Biochemist: A tryptophan on a helix stands out in this site, which is mostly loops. The target is a CABIT domain-containing protein from Oncorhynchus mykiss: MTEVKRFLSLDLSLDYPGLFRIVDDKRPYTSIQEIVDSVRISPECLGQPEFYCPEKLQLPEGTIQAEESFRLTAIRTEHGDSHVDCEVTRKDSKHIFTVKLSHTGEFYECADDQFYTLGELVEWKMRKGRKRTVTWLC

The binder is a nanobody, numbered sequentially rather than by an antibody scheme, and starts as: EVQLQESGGGLVQAGGSLRLSCAASGSTFSTERFGWYRQAPGKQREVVAVILSDGTAVYVDSVKGRFTISRDNAKNTVYLQMNSLKPEDTAVYYCNVGPIPARPKSEWGKGTLVTVSS

A model of the two together, with the target as the first chain:
Amino acid sequence: MTEVKRFLSLDLSLDYPGLFRIVDDKRPYTSIQEIVDSVRISPECLGQPEFYCPEKLQLPEGTIQAEESFRLTAIRTEHGDSHVDCEVTRKDSKHIFTVKLSHTGEFYECADDQFYTLGELVEWKMRKGRKRTVTWLC
Amino acid sequence: EVQLQESGGGLVQAGGSLRLSCAASGSTFSTERFGWYRQAPGKQREVVAVILSDGTAVYVDSVKGRFTISRDNAKNTVYLQMNSLKPEDTAVYYCNVGPIPARPKSEWGKGTLVTVSS
């Protein structure tokens, strides 16, 4: 069941002179599929939330360490199995790990502690990432 | 890798002024976005001001009219001019280089303490 809560709709110009912070989503995700359903997968890394596991994730290509952040870059389907490419940035290199969508576990969205202008939110975080709940400061 | 060094903090009486500086190295300074954040004891870090690469500055309401963020691309330095200081401005002030599409990770300075006495 989808619950929709709408009380006010505002039209703001992109040069609105306020600052916004993305509200942290602290609830766990229980599978890679659930994460995939929550994001727009894009090769650009700025607009998507990153995710982490409290425990390490052992994969054929290697290990995503506990608390190490990753982002989703591509979905592929082979022989009826769907997989996602998870990108981890380590120092100055990027590593790609392939994970089944059905992979279960405990996953969290990484917090974003930056404040953005409305133009930055729209262009960088929403158009190239996902819809966000924000806190307004102005 | 961008490295940030804040300076200019100290003790000042209410109504006084301070100018904070943030020297940046290891990046193309003119394309970066910068901000000043502050953290009072026992509180979460909060934004004070942001300055975009084109010089556009945005402030939180509590500092508008008193603080000015600026940048000097020739000196690779960001400033925060703080006037009419109040005891509630007491905090550790952090310089931040924020994420942009070309460099998606932010970096933080180590902070400089500003204490405003009544």

How do they meet?

Structural biologist: That tryptophan, target W124, touches binder R33 in CDR1 and I100 and P101 in CDR3, while the framework and CDR2 cover target L19 and F115. All structures and effects here come from computation, not experiment.

Biochemist: With that binder as the template, what do I100->G, P104->W and S106->A in CDR3 do?

Structural biologist: The variant scores above the template and replaces it. P104 touched target C45, whereas the broad W104 ring lies against Q48, E50 and R71. G100 keeps only a glancing contact with target W124 and grazes L46, and A106 stays against Q114. The ring plausibly helps, but no substitution is isolated.

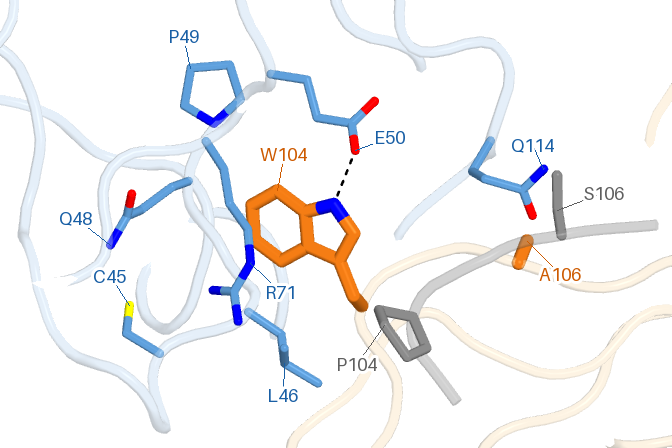
P104->W and S106->A near target Q48, E50, R71 and Q114, with old side chains gray, new ones orange and target residues blue. Each close-up shows one of several predicted models, with close polar atoms joined by dashes; the text follows the consensus of the predictions, so the two can differ.

Biochemist: What about G98->Y, P99->L and A106->L in the same loop?

Structural biologist: They are computed to be unfavorable. Y98 reaches target Y116 and L106 reaches D113, but L99 loses proline's contacts with target Q114 and Y116. The binder shifts and its framework Y37 loses its hydrogen bonds, suggesting that the added bulk displaces it.

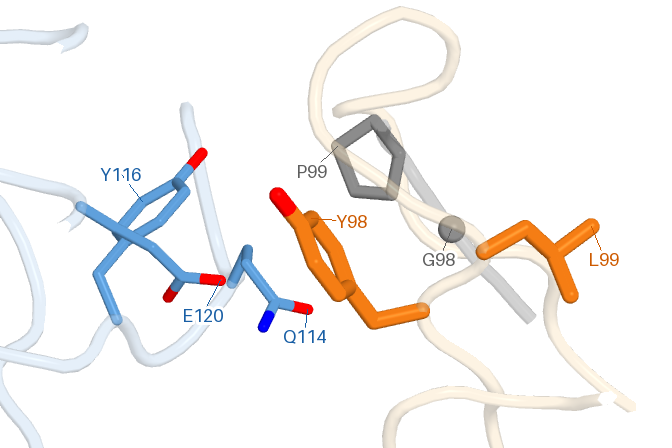
G98->Y and P99->L near target Q114, Y116 and E120.

Biochemist: And R33->D with W104->R?

Structural biologist: That scores far below the template. No reliable placement emerges, so the new contacts are unknown. Binder R33 had a salt bridge to target E120, which aspartate might repel, and the aromatic ring at 104 is gone too.

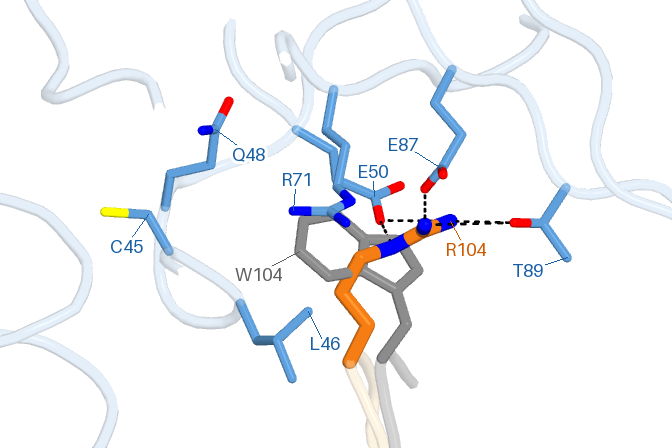
W104->R near target Q48, E50 and R71.

Biochemist: How does R33->M fare with T56->R in CDR2?

Structural biologist: The pair is computed to be favorable and is carried forward. M33 gives up the salt bridge and a hydrogen bond to the target's F115 backbone. R56, unlike threonine, reaches target P17 and hydrogen-bonds to its backbone, while framework R45 gains a salt bridge to target D113. Those gains may outweigh the losses.

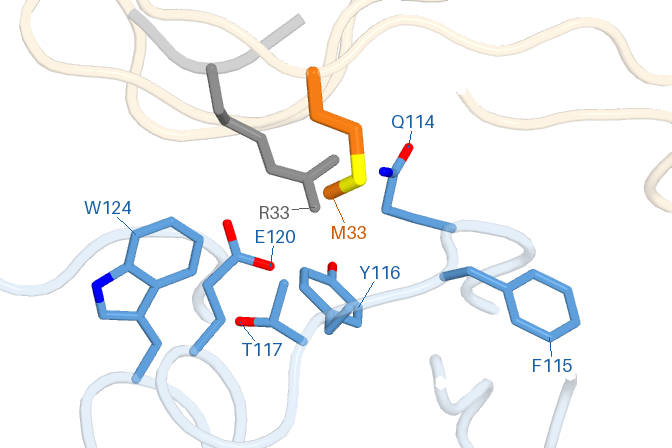
R33->M near target F115, E120 and W124.

Biochemist: Suppose the substitutions are R56->G, W104->P and K105->Y?

Structural biologist: The result falls far below the template. G56 loses target P17. P104 keeps a backbone hydrogen bond to target G47 but sheds the tryptophan's packing. Y105 rests on target R71, without lysine's salt bridge to E50. Any of these losses could matter.

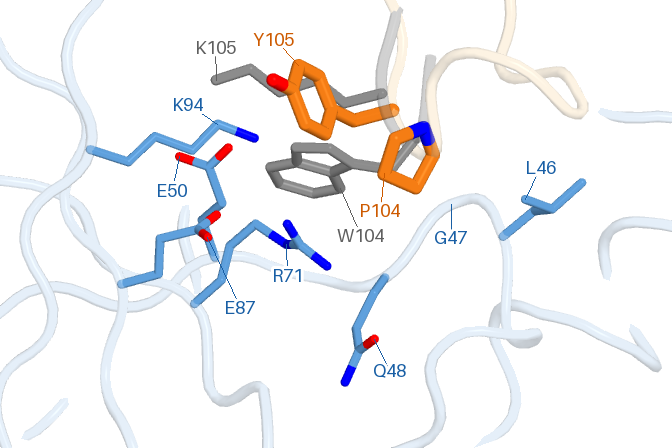
W104->P and K105->Y near target G47, E50 and R71.

Biochemist: What happens with G100->Y, P101->F and W104->Q?

Structural biologist: They are computed to be strongly unfavorable, and the binder's position becomes uncertain. G100 and P101 only brushed target L46. Aromatic rings there might distort the loop, while glutamine offers less packing surface than tryptophan.

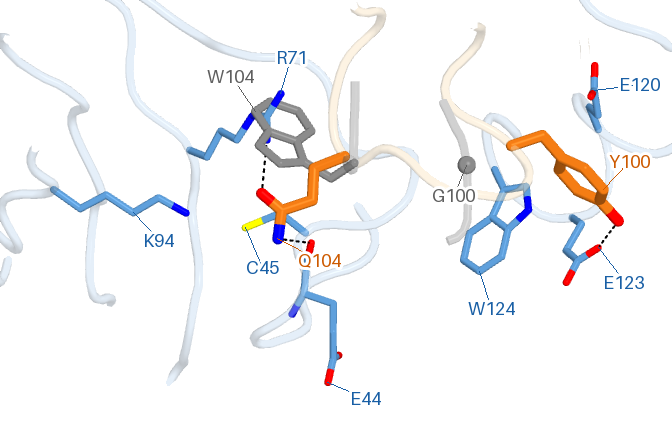
W104->Q and G100->Y with target C45, R71, E120 and W124.

Biochemist: And T28->N in CDR1 with V50->I in CDR2?

Structural biologist: This scores about level with the template, which stays. Neither residue at 28 holds a contact with the target. The larger I50 keeps target L19 and adds F115, without evident net benefit.

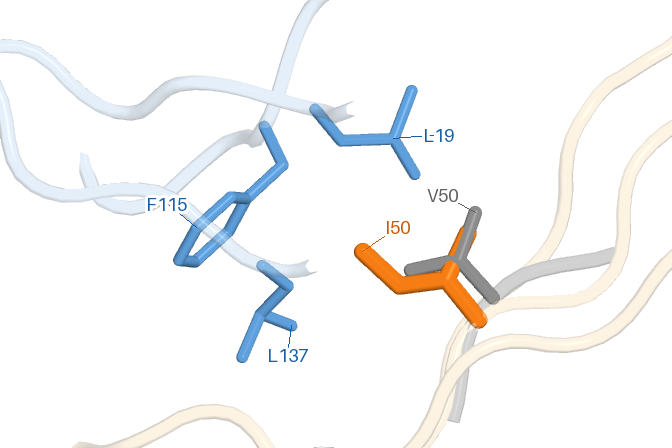
V50->I near target L19, F115 and L137.

Biochemist: What if V50->I comes with E32->D in CDR1?

Structural biologist: That variant scores above the template and takes its place. I50 again spans target L19 and F115, a hydrophobic patch suited to isoleucine, while residue 32 has no stable contact before or after. The contacts don't explain why this pairing does better than the previous one.

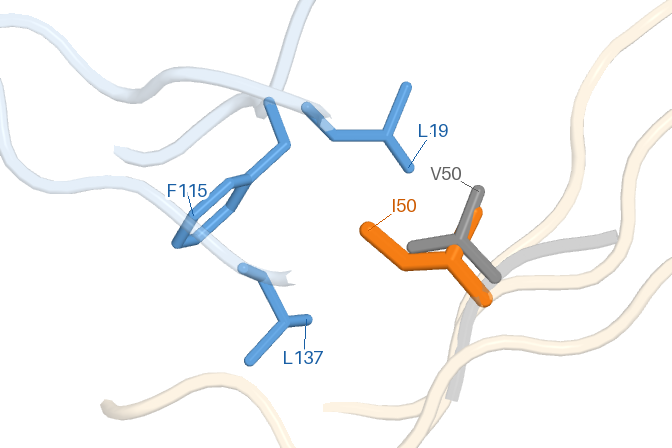
V50->I beside target L19, F115 and L137.

Biochemist: How about L52->M and Y59->F in CDR2, plus K105->I?

Structural biologist: Together they score far below the template. M52 still meets target L19, and F59 still skims L137. I105, however, cannot form the salt bridge to target E50, and binder W104 loses its packing there too, making that region the likelier cause.

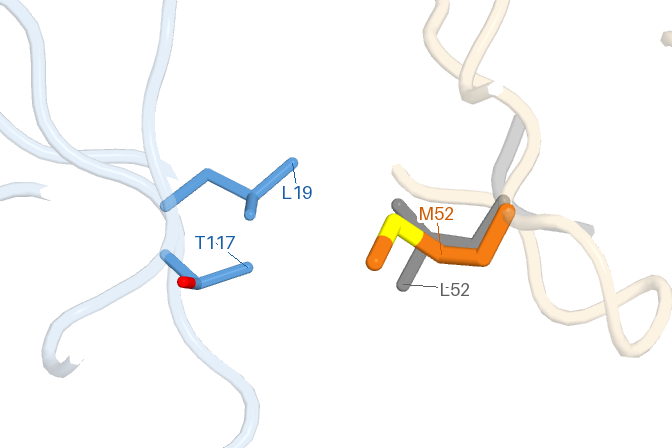
L52->M near target L19 and T117.

Biochemist: What do P99->F and G100->S do?

Structural biologist: The computed effect is strongly unfavorable. P99 nestled among target G47, Q114, Y116 and W124, while F99 retains only Y116 and W124. Residue 100 now grazes target W124 instead of L46, and binder W104 loses its backbone bond to G47. Proline and glycine may set the loop's shape.

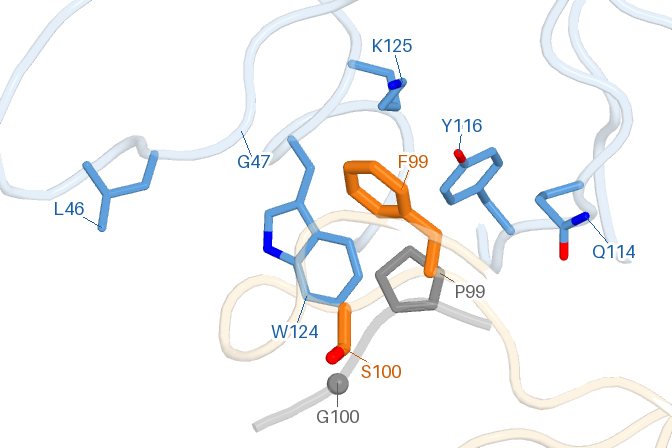
P99->F and G100->S near target G47, Y116 and W124.

Biochemist: And Y59->L, W104->E and K105->H?

Structural biologist: They land far below the template. L59, like tyrosine, hardly meets target L137. E104 forms a salt bridge with target R71, and H105 hydrogen-bonds to it, but these apparently cannot replace the tryptophan's packing and lysine's pairing with target E50.

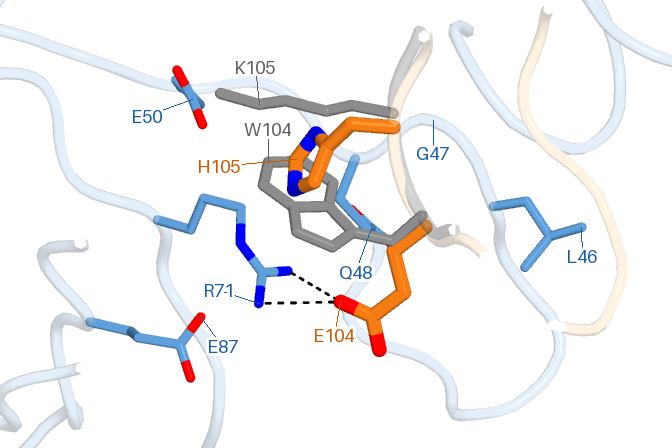
W104->E and K105->H near target E50, R71 and E87.

Biochemist: What about M33->R with V58->A and W104->R?

Structural biologist: This is computed to be very unfavorable, with no dependable model of the complex. V58 had covered target L137 and C138, which alanine may be too short to reach. Arginine at 33 was tolerated earlier, so I suspect the other substitutions more.

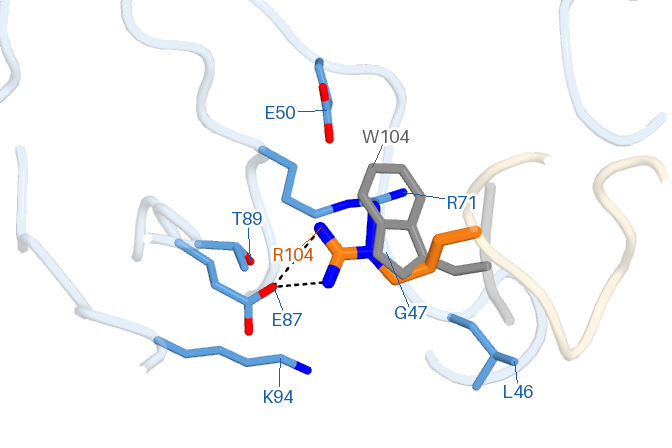
W104->R near target E50, R71 and E87.

Biochemist: How does V58->Y fare alongside W104->E?

Structural biologist: It scores below the template. Y58 adds target L19 and P17, taking over the P17 backbone bond from binder R56. E104 trades ring packing for a salt bridge to target R71, but sits near target E87, whose like charge may offset that attraction.

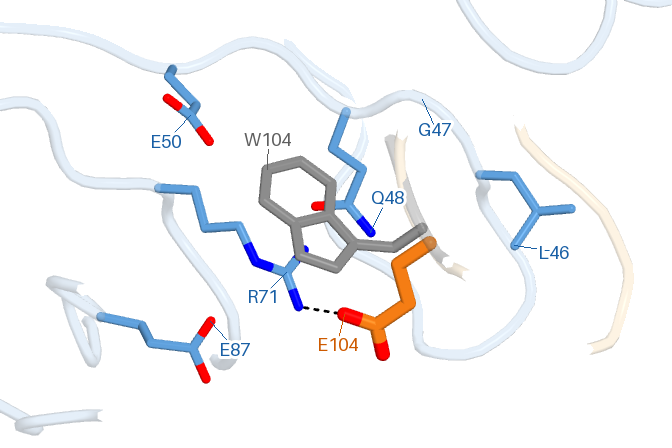
W104->E near target R71 and E87.

Biochemist: And I50->L, P99->R and R103->K?

Structural biologist: That variant ranks far below the template and cannot be placed with confidence. Binder R103 only skimmed target L46, whereas I50 and P99 were well packed. Reshaping the hydrophobic contact or putting a long, charged chain in proline's niche could be responsible.

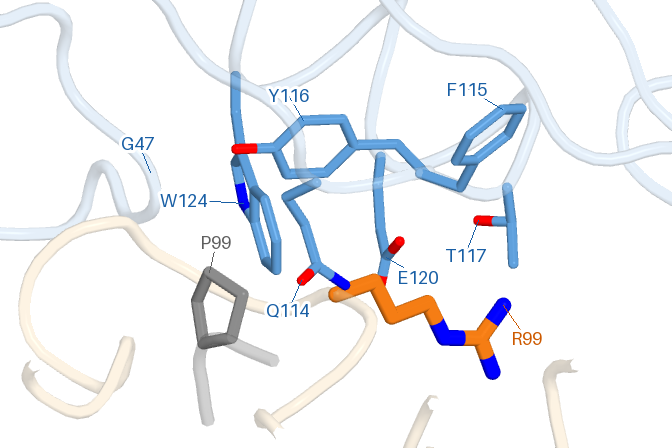
P99->R, overlaid on the template's pose, near target Q114, Y116 and W124.

Biochemist: What comes of N96->H, G100->A and R103->Y in CDR3?

Structural biologist: They are computed to be highly unfavorable, leaving no trustworthy arrangement to inspect. N96 had hydrogen-bonded to target Q114, while G100 and R103 lightly touched L46. Histidine might break that bond, and alanine might restrict the loop.

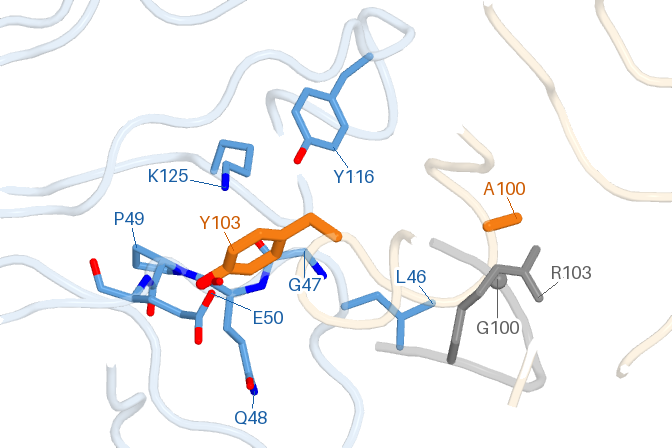
R103->Y and G100->A, overlaid on the template's pose, near target L46, G47 and Q48.

Biochemist: Which design is best overall?

Structural biologist: The one carrying E32->D, R33->M, V50->I, T56->R, I100->G, P104->W and S106->A. It scores far above the start, with a confidently predicted interface: EVQLQESGGGLVQAGGSLRLSCAASGSTFSTDMFGWYRQAPGKQREVVAIILSDGRAVYVDSVKGRFTISRDNAKNTVYLQMNSLKPEDTAVYYCNVGPGPARWKAEWGKGTLVTVSS

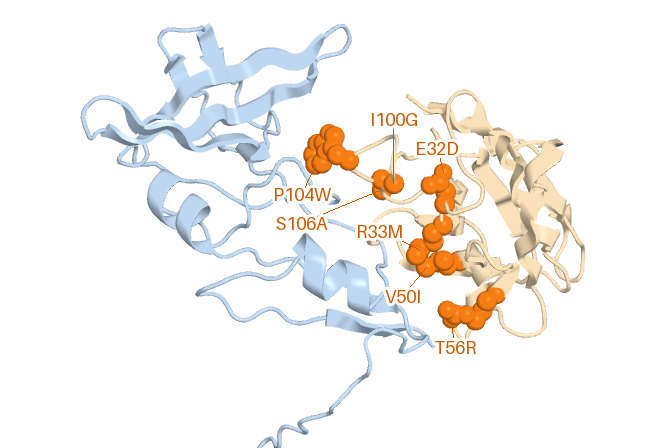
The final complex, with the target pale blue, the binder pale orange and side chains that differ from the start as orange spheres.

Biochemist: So what does this target want from a binder?

Structural biologist: The predictions favor a large aromatic at binder 104 against target Q48, E50 and R71, beside a positive K105 paired with E50. They favor a compact P99 near target Y116 and W124, with small residues at 100 and 106. Aliphatic side chains at binder 47, 50, 52 and 58 cover the target's L19, F115 and L137 patch. Polar links complete the interface: binder Y37 and R56 to the target's F115 and P17 backbones, N96 to Q114, and R45 to D113.

The predictions disfavor variants that replace W104, remove the charge at 105 or enlarge 99 and 100, even when new contacts appear. Because the substitutions come in groups, each single-position preference remains an inference.